# Reshaping a nanobody against GrpE

The target, bacterial GrpE: MAIKNRKKQEKSSAADADQKVRELEENWKRALADYRNLEKRIESQQQAFVRLANAALIDKLLSILDDLERAASHLKDDGLNLVIGKLNGVLDSEGVKAIKSEGEAFNPETMDCTEMVNGPKNAVTETVLKGYTLNDHVIRPAKVKVGNGQAIRS

The starting nanobody: QVQLVESGGGLVQAGGSLRLSCTASGRTFSIAAMAWFRQAPGKERDRVSAIDISKGLTWYHDSVKGRFTISRDNAKNTVYLQMNSLKPEDTAVYYCAARPRRRPGQTFVYRYWGQGTQVTVSS

This is the structural model for those sequences.
């Protein structure tokens, strides 16, 4: 009687210990998965932070590029055009792309309308300032004039 | 700080219509544009439509042109998406988003997002 009760109690205690071990292993695996997910979130956040910091510097460089392009249109200098080409190449290699705006439908996702003018409704009639994306994120919207649907007077 | 609340989602048969609403609260005067996005299961979030708040200029993804209409009621700080001729491929969670006025050096992004509303189009 006492021996049989001890074996039943020991078997139940062993089963409780096995269940506890499985629970601890599942908790440990969950904690490890949470840790790995946190590492991935930190890496993603670090990449986003670097992208944002570079966007401000690139925005300043785009202002200089605008001025260079304006000067090139007046000077028609082969040396200046070569420098502009090199700058565009560096920007392209960093993922900076011009926003296609002239002749397109207005898109508030990539453009700011500075003025509505006579012309085809919702169509971009003029690009006042080029816009750019960095890796598909708009760092500077195109500034555009947009048609109001009224005929153009000549 | 801006908060966005969507409404109007639901179940509808193909060919039917739904009207989504998104009401903004908080510093709503700082909003430059509002938009609708959608995300179907297992797919990336897609742009659907957008509206420039000050001038009312609209934009539509090609897949919804002629079927969807975005509009605004600035007195109520609300934008609407009227969805007509709905197709099963329009089934998604629809999100409202708002973009503040850009300052120099700031990224041109939608900062404020709603919780989303489910739209299900059955065949």
């Amino acid at each position: 009687m006492a021996i049989k009760n001890r074996k039943k109690q020991e078997k139940s205690s062993a089963a409780d210990a096995d269940q506890k071990v499985r629970e601890l292993e599942e908790n440990w695996k969950r904690a490890l998965a949470d840790y790995r997910n946190l590492e991935k979130r930190i890496e993603s956040q670090q990449q986003a932070f670097v992208r944002l910091a570079n966007a401000a510097l690139i925005d300043k460089l785009l202002s200089i590029l605008d001025d260079l392009e304006r000067a090139a249109s007046h000077l028609k200098d082969d040396g200046l055009n070569l420098v502009i080409g090199k700058l565009n190449g560096v920007l392209d290699s960093e993922g900076v792309k011009a926003i296609k705006s002239e002749g397109e439908a207005f898109n508030p996702e990539t453009m700011d309308c500075t003025e509505m003018v006579n012309g085809p409704k919702n169509a971009v009639t003029e690009t006042v300032l080029k816009g750019y994306t960095l890796n598909d994120h708009v760092i500077r919207p195109a500034k555009v004039k947009v048609g109001n649907g009224q005929a153009i007077r000549s | 700080q801006v908060q966005l609340v969507e409404s109007g989602g639901g179940l509808v048969q193909a060919g039917g219509s739904l009207r989504l609403s998104c009401t903004a609260s908080g510093r709503t005067f700082s909003i430059a544009a509002m938009a609708w996005f959608r995300q179907a299961p297992g797919k990336e979030r897609d742009r659907v439509s957008a509206i420039d708040i000050s001038k009312g200029l609209t934009w539509y993804h090609d897949s919804v042109k002629g079927r969807f209409t975005i509009s605004r009621d600035n007195a109520k700080n609300t934008v609407y998406l009227q969805m007509n001729s709905l197709k099963p491929e329009d089934t998604a969670v629809y999100y409202c988003a708002a973009r503040p006025r850009r300052r120099p050096g700031q990224t041109f992004v939608y900062r404020y997002w709603g919780q989303g509303t489910q739209v299900t189009v059955s065949s």

The site on GrpE includes a helix bearing Ala55, Ala56 and Asp59, loops and strands from Phe106 to Met116, and a stretch from Val138 to Pro141. Hydrophobic patches thus lie beside acidic side chains.

All structures and outcomes here come from computation, not experiment. Numbering is sequential along each chain, with no antibody scheme. Every substitution is made in the baseline, the best nanobody so far, which changes only where stated.

## Mutant 1

Leu57 in CDR2 rests against target Phe106, Cys113, Met116 and Val146. What does Leu57→Ser do?

The calculation disfavors it and finds no reliable binding pose. Small, polar serine probably leaves this hydrophobic patch uncovered.

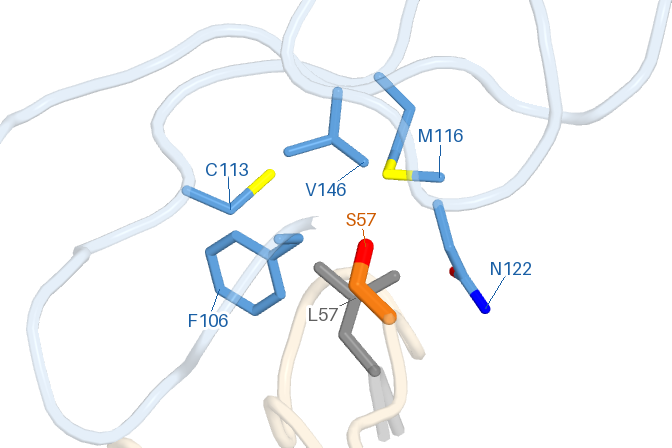
Leu57→Ser, with the old side chain gray, the new one orange and target residues, including Phe106 and Met116, blue. Each close-up shows one of several predicted models, with close polar atoms joined by dashes; the discussion ignores those that don't recur across predictions.

## Mutant 2

Tyr110 in CDR3 packs against target Glu109 and hydrogen-bonds to it. How does Tyr110→Asn fare?

It comes out ahead in the prediction and becomes the baseline. Asn110 makes no steady contact, but the pose shifts: binder Ala33 and Asp52 meet target Pro108, and binder Ala35 meets Glu109, which loses its salt bridge to framework Arg47. The benefit may lie in this repositioning.

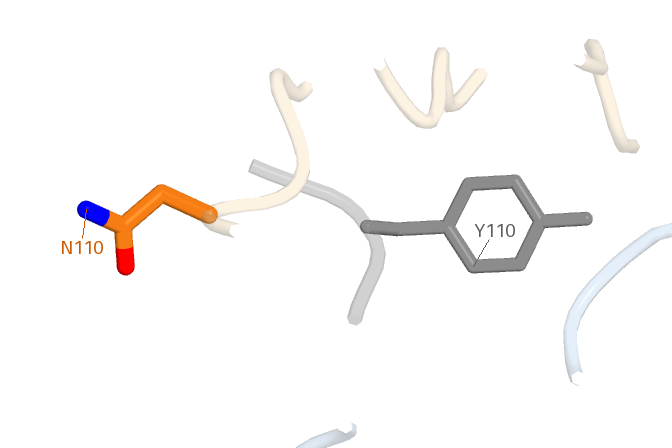
Tyr110→Asn, with the old binder laid onto the new pose and no target residue close enough to draw.

## Mutant 3

Leu57 covers its hydrophobic patch, while Val109 in CDR3 grazes target Val138, Ile139 and Pro141. What follows from Leu57→Met with Val109→Asn?

The result is a predicted loss. Met57 keeps leucine's partners and Asn109 lies against Ile139, so the contacts do not explain it.

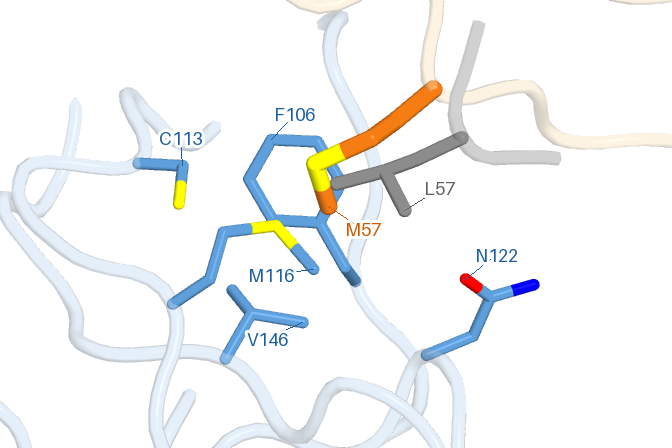
Leu57→Met beside target Phe106, Cys113, Met116 and Val146.

## Mutant 4

Lys55 in CDR2 touches target Cys113 and Met116, hydrogen-bonding to the Cys113 backbone. Phe108 in CDR3 now touches target Leu52, Ala55 and Ile139. What about Lys55→Phe with Phe108→Ile?

The pair is favored by the calculation and carried forward. Phe55 lacks the hydrogen bond but covers target Cys113, Thr114 and Met116, while Ile108 retains only Ala55. A ring may suit that largely nonpolar surface, though neither substitution is tested alone.

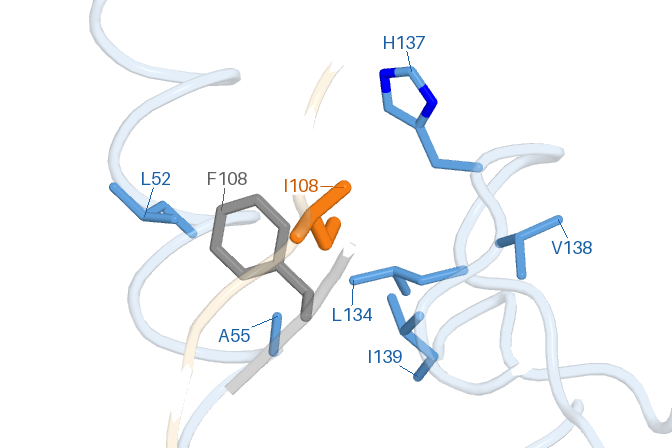
Phe108→Ile near target Leu52, Ala55 and Ile139.

## Mutant 5

Asp52 in CDR2 sits against target Phe106 and Pro108. Does removing its charge with Asp52→Asn matter?

The mutant falls behind in the prediction. Asn52 keeps both partners and binder Thr107 gains target Ala56, leaving the cause unclear.

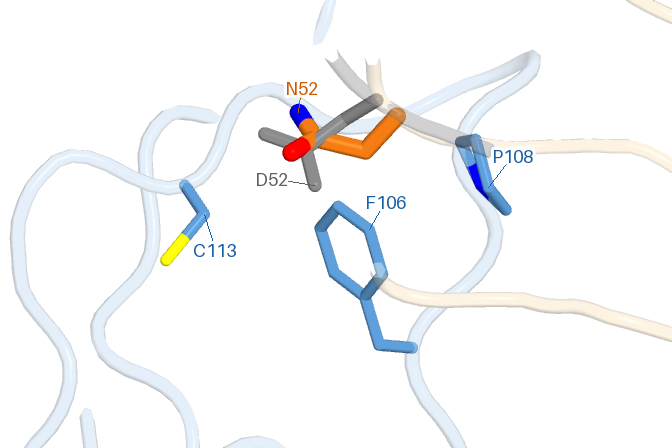
Asp52→Asn near target Phe106, Pro108 and Cys113.

## Mutant 6

In CDR3, Arg102 forms a salt bridge with target Asp59, hydrogen-bonds to the Ile139 backbone and touches Arg140. Binder Gly105 skims Asp59, and Asn110 has no steady partner. What do Arg102→Tyr, Gly105→Pro and Asn110→Trp do together?

They give a predicted gain and a new baseline. Tyr102 hydrogen-bonds to Asp59 and lies on target Arg140 and Pro141, while Pro105 meets target Ala55 and Ala56. Trp110 packs against and hydrogen-bonds to target Glu109, whose salt bridge with binder Arg47 returns. Proline may stiffen the loop as the rings add polar and packing contacts, but the credit cannot be divided.

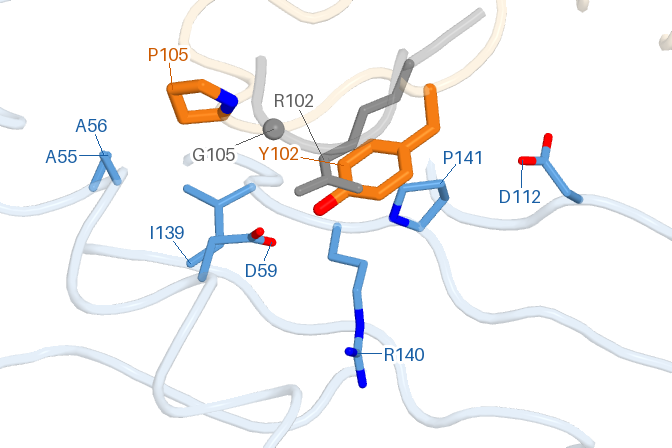
Arg102→Tyr and Gly105→Pro near target Ala55, Ala56, Asp59 and Arg140.

## Mutant 7

Phe55 spans target Cys113, Thr114 and Met116. How does Phe55→Val compare?

It is strongly disfavored by the calculation. Val55 reaches only Cys113, and binder Asp52 now lies near the like-charged target Asp112. Position 55 apparently needs reach as well as hydrophobicity.

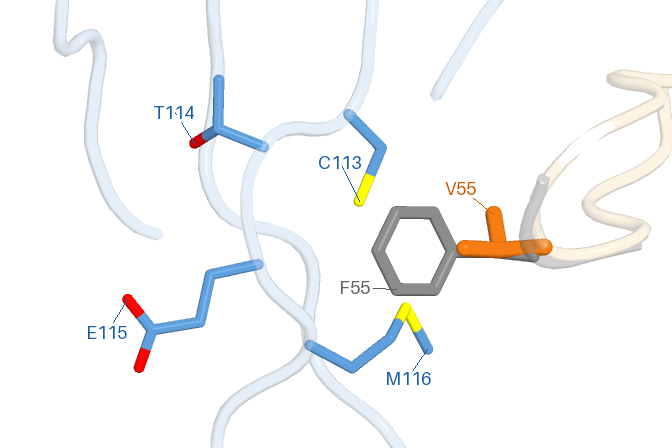
Phe55→Val beside target Cys113, Thr114 and Met116.

## Mutant 8

Ile51 in CDR2 brushes target Pro108, Leu57 covers its patch, and Pro105 rests on the target helix. What comes of Ile51→Phe, Leu57→Ser and Pro105→Leu?

A large predicted loss follows, with no dependable pose. Ser57 is already unfavorable alone and probably contributes, but the other two are not cleared.

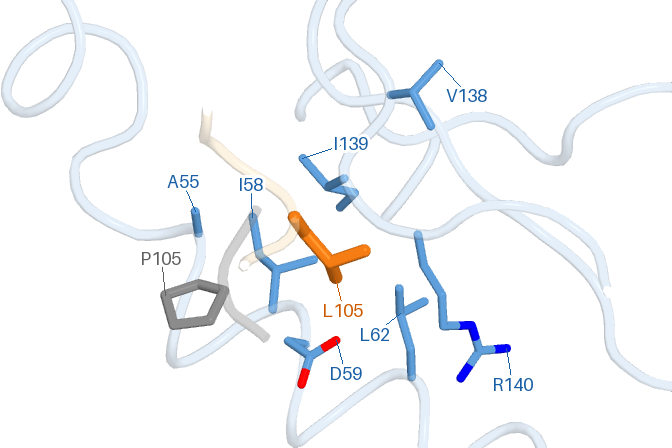
Pro105→Leu, laid onto the earlier pose, near target Ala55 and Asp59.

## Mutant 9

Phe55 covers the target's Cys113 region, while Tyr102 and Trp110 hydrogen-bond to target Asp59 and Glu109, respectively. What happens with Phe55→Gly, Tyr102→Arg and Trp110→Pro?

The mutant comes out far behind in the prediction and cannot be placed confidently. Removing these rings likely weakens separate parts of the interface at once.

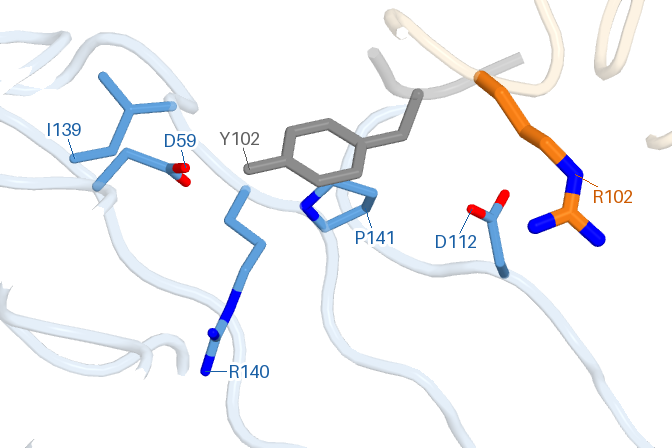
Tyr102→Arg, laid onto the earlier pose, near target Asp59 and Arg140.

## Mutant 10

In CDR3, Pro104 touches target Asp59 and Val109 touches target Val138. Binder Gln106 hydrogen-bonds to the Val138 backbone and contacts neighboring Ile139. How do Pro104→Asn, Gln106→Tyr and Val109→Trp fare?

The calculation disfavors them. Asn104 only grazes Ile139, and Tyr106 moves to target Leu52 and Ala56. Trp109 contacts target Glu109, Val138 and Pro141, bonding to the Glu109 backbone. These additions may not repay the hydrogen bonds lost at binder positions 106 and 102.

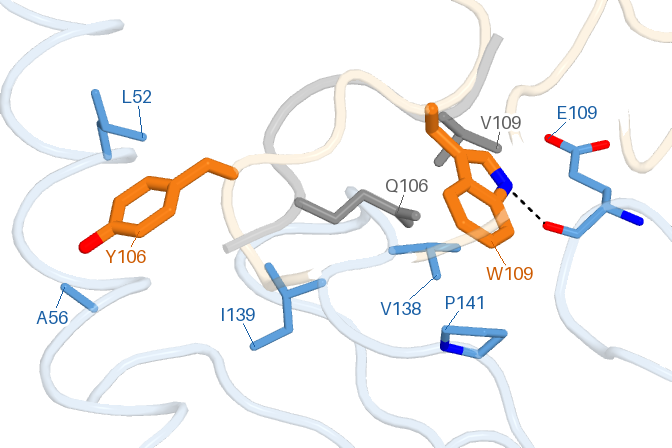
Val109→Trp and Gln106→Tyr near target Leu52, Ala56, Glu109 and Val138.

## Mutant 11

Phe55 lies over the target's Cys113 region, and Trp110 engages target Glu109. What if Phe55→Lys and Trp110→Tyr restore the starting residues?

The predicted loss is large, and no trustworthy pose emerges. Both residues make contacts in the starting design, so their value seems to depend on the surrounding sequence.

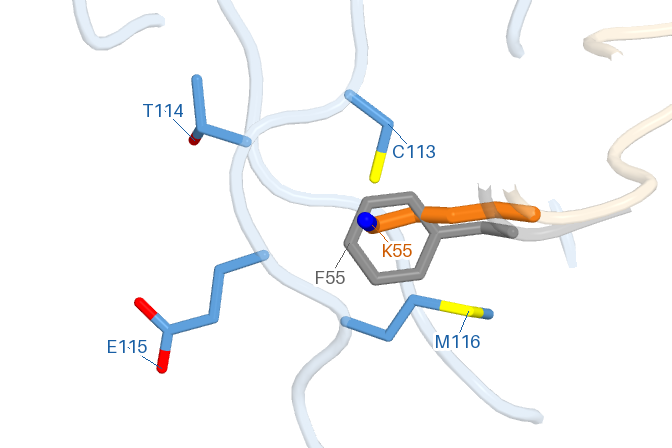
Phe55→Lys beside target Cys113, Thr114 and Met116.

## Mutant 12

Tyr102 links target Asp59, Arg140 and Pro141. What does Tyr102→Arg do alone?

It lands far behind in the prediction. Arg102 finds no steady partner. Instead, binder Arg103 pairs with Asp59, close to the like-charged Arg140, and binder Pro104, Pro105 and Gln106 each lose a contact. Tyrosine probably helps seat the whole loop.

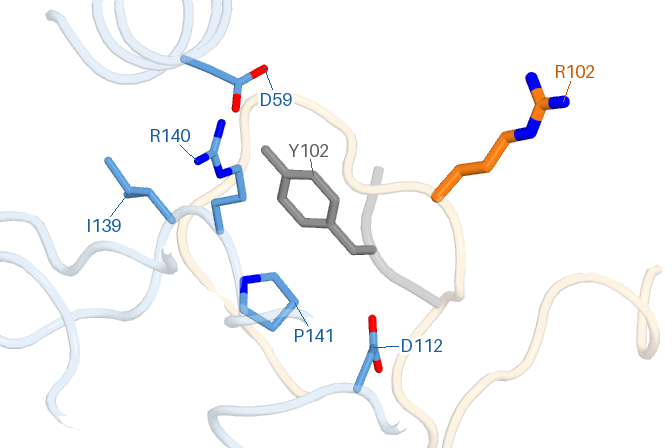
Tyr102→Arg near target Asp59, Arg140 and Pro141.

## Mutant 13

Binder Phe55, Tyr102 and Val109 have target Met116, Asp59 and Val138 among their respective partners. What results from Phe55→Gly, Tyr102→Arg and Val109→Thr?

The calculation strongly disfavors the set and leaves its pose uncertain. Arg102 could account for this alone, and glycine likely forfeits packing. Threonine's effect is unknown.

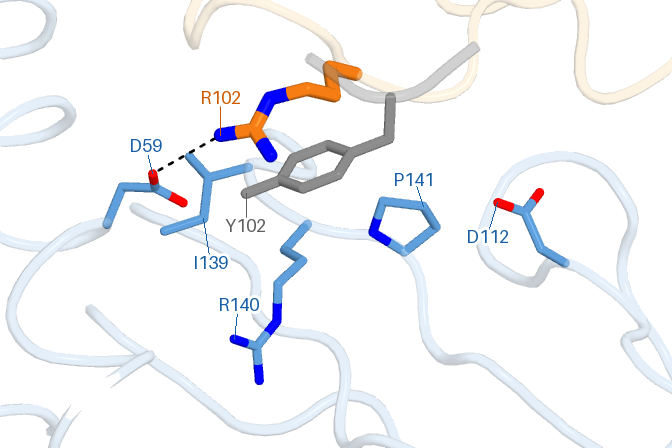
Tyr102→Arg beside target Asp59, Ile139 and Arg140.

## Mutant 14

Tyr102 and Pro104 both contact target Asp59, and Val109 meets target Val138. What about Tyr102→Ile, Pro104→Tyr and Val109→Ala?

They bring a large predicted loss. The pose shifts, Ile102 and Tyr104 lack steady partners, and binder Pro105 loses its helix contacts. Ala109 gains a backbone hydrogen bond with Val138, apparently too little to compensate.

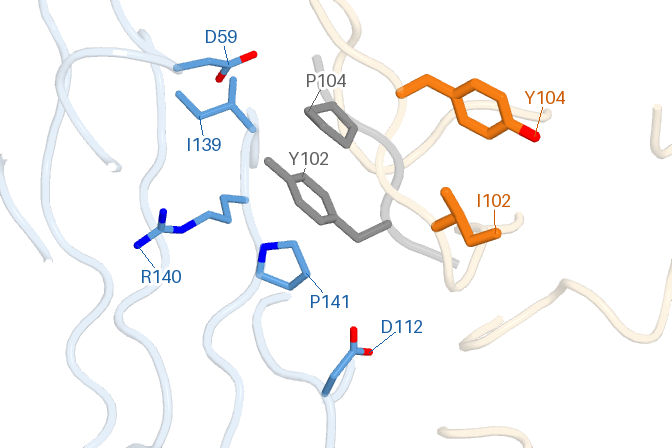
Tyr102→Ile and Pro104→Tyr near target Asp59, Arg140 and Pro141.

## Mutant 15

Arg99 in CDR3 forms a salt bridge with target Asp112 and hydrogen-bonds to the backbones of target Pro108 and Met111. Binder Thr107 touches target Leu52, and Phe55 covers its usual surface. How do Phe55→Trp, Arg99→Ser and Thr107→Ile compare?

They trail far behind in the prediction, without a credible pose. Serine is probably too short for arginine's network, although the two bulkier replacements could also contribute.

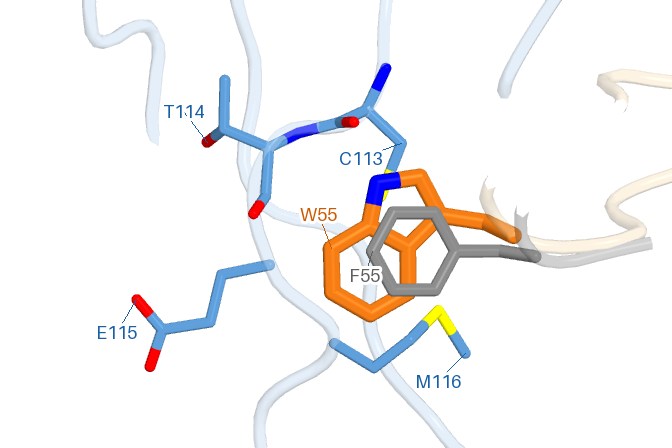
Phe55→Trp, laid onto the earlier pose, near target Cys113 and Met116.

## Mutant 16

Tyr102 hydrogen-bonds to target Asp59, and Pro105 touches target Ala55 and Ala56. What do Tyr102→Glu and Pro105→Phe do?

This pair is heavily disfavored by the calculation. Phe105 keeps both alanines and adds Asp59, but Glu102 has no steady contact and binder Gln106 releases target Val138 and Ile139. Losing tyrosine is again a likely cause, perhaps compounded by repulsion from Asp59.

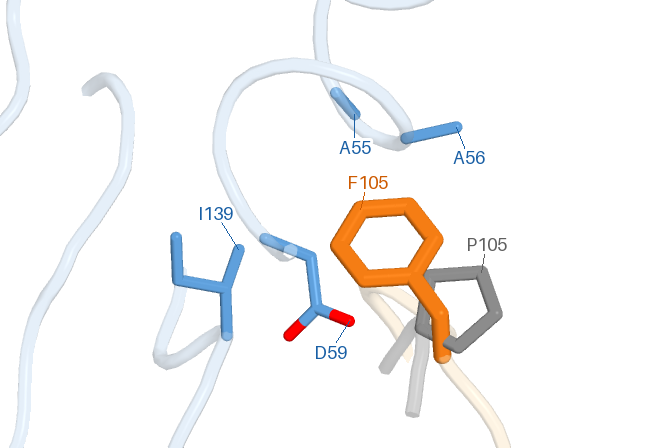
Pro105→Phe near target Ala55, Ala56 and Asp59.

## Mutant 17

Leu57 occupies its hydrophobic patch, while neighboring Thr58 scarcely reaches target Phe106 and Asn122. What follows from Leu57→Phe with Thr58→Asn?

The prediction shows a large loss and no reliable pose. The ring may fit poorly where leucine sits, but Asn58 could share responsibility.

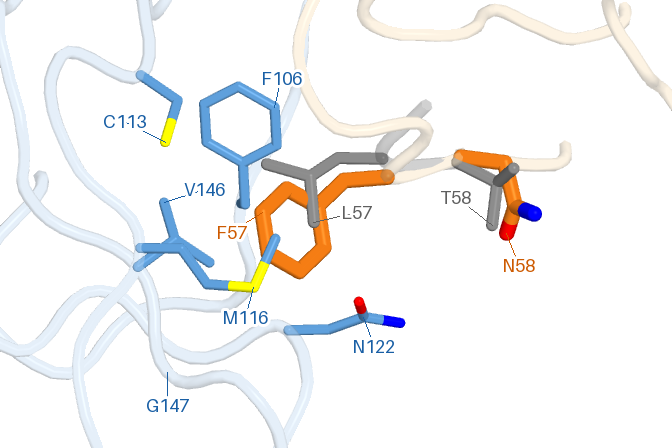
Leu57→Phe and Thr58→Asn near target Phe106, Met116 and Asn122.

## What GrpE wants from a binder

Mutant 6 is the best design, far ahead of the start in the prediction and with a confidently modelled interface. Its net substitutions are Lys55→Phe, Arg102→Tyr, Gly105→Pro, Phe108→Ile and Tyr110→Trp.

Its sequence: QVQLVESGGGLVQAGGSLRLSCTASGRTFSIAAMAWFRQAPGKERDRVSAIDISFGLTWYHDSVKGRFTISRDNAKNTVYLQMNSLKPEDTAVYYCAARPRYRPPQTIVWRYWGQGTQVTVSS

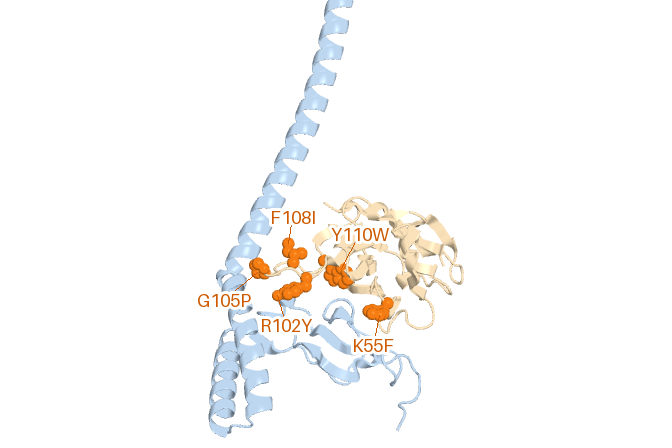
The final complex, with the target pale blue, the binder pale orange and side chains that differ from the start as orange spheres.

In CDR2, the predictions favor well-fitted hydrophobic side chains: Phe55 across target Cys113, Thr114 and Met116, and Leu57 on the patch around target Phe106 and Val146. They also prefer aspartate to asparagine at binder position 52. In CDR3 they favor Tyr102, which combines a hydrogen bond to target Asp59 with packing against Arg140 and Pro141. Single substitutions support each of these choices.

Other preferences rest on combined substitutions and modelled contacts: Pro104 and Pro105 against the target helix, polar Gln106 at the target's Val138 backbone, positive Arg99 at target Asp112, and Trp110 with Arg47 at target Glu109.

The predictions argue against shrinking binder positions 55 or 57, replacing Tyr102 even with a charge complementary to Asp59, and adding bulk at the expense of CDR3's existing hydrogen bonds.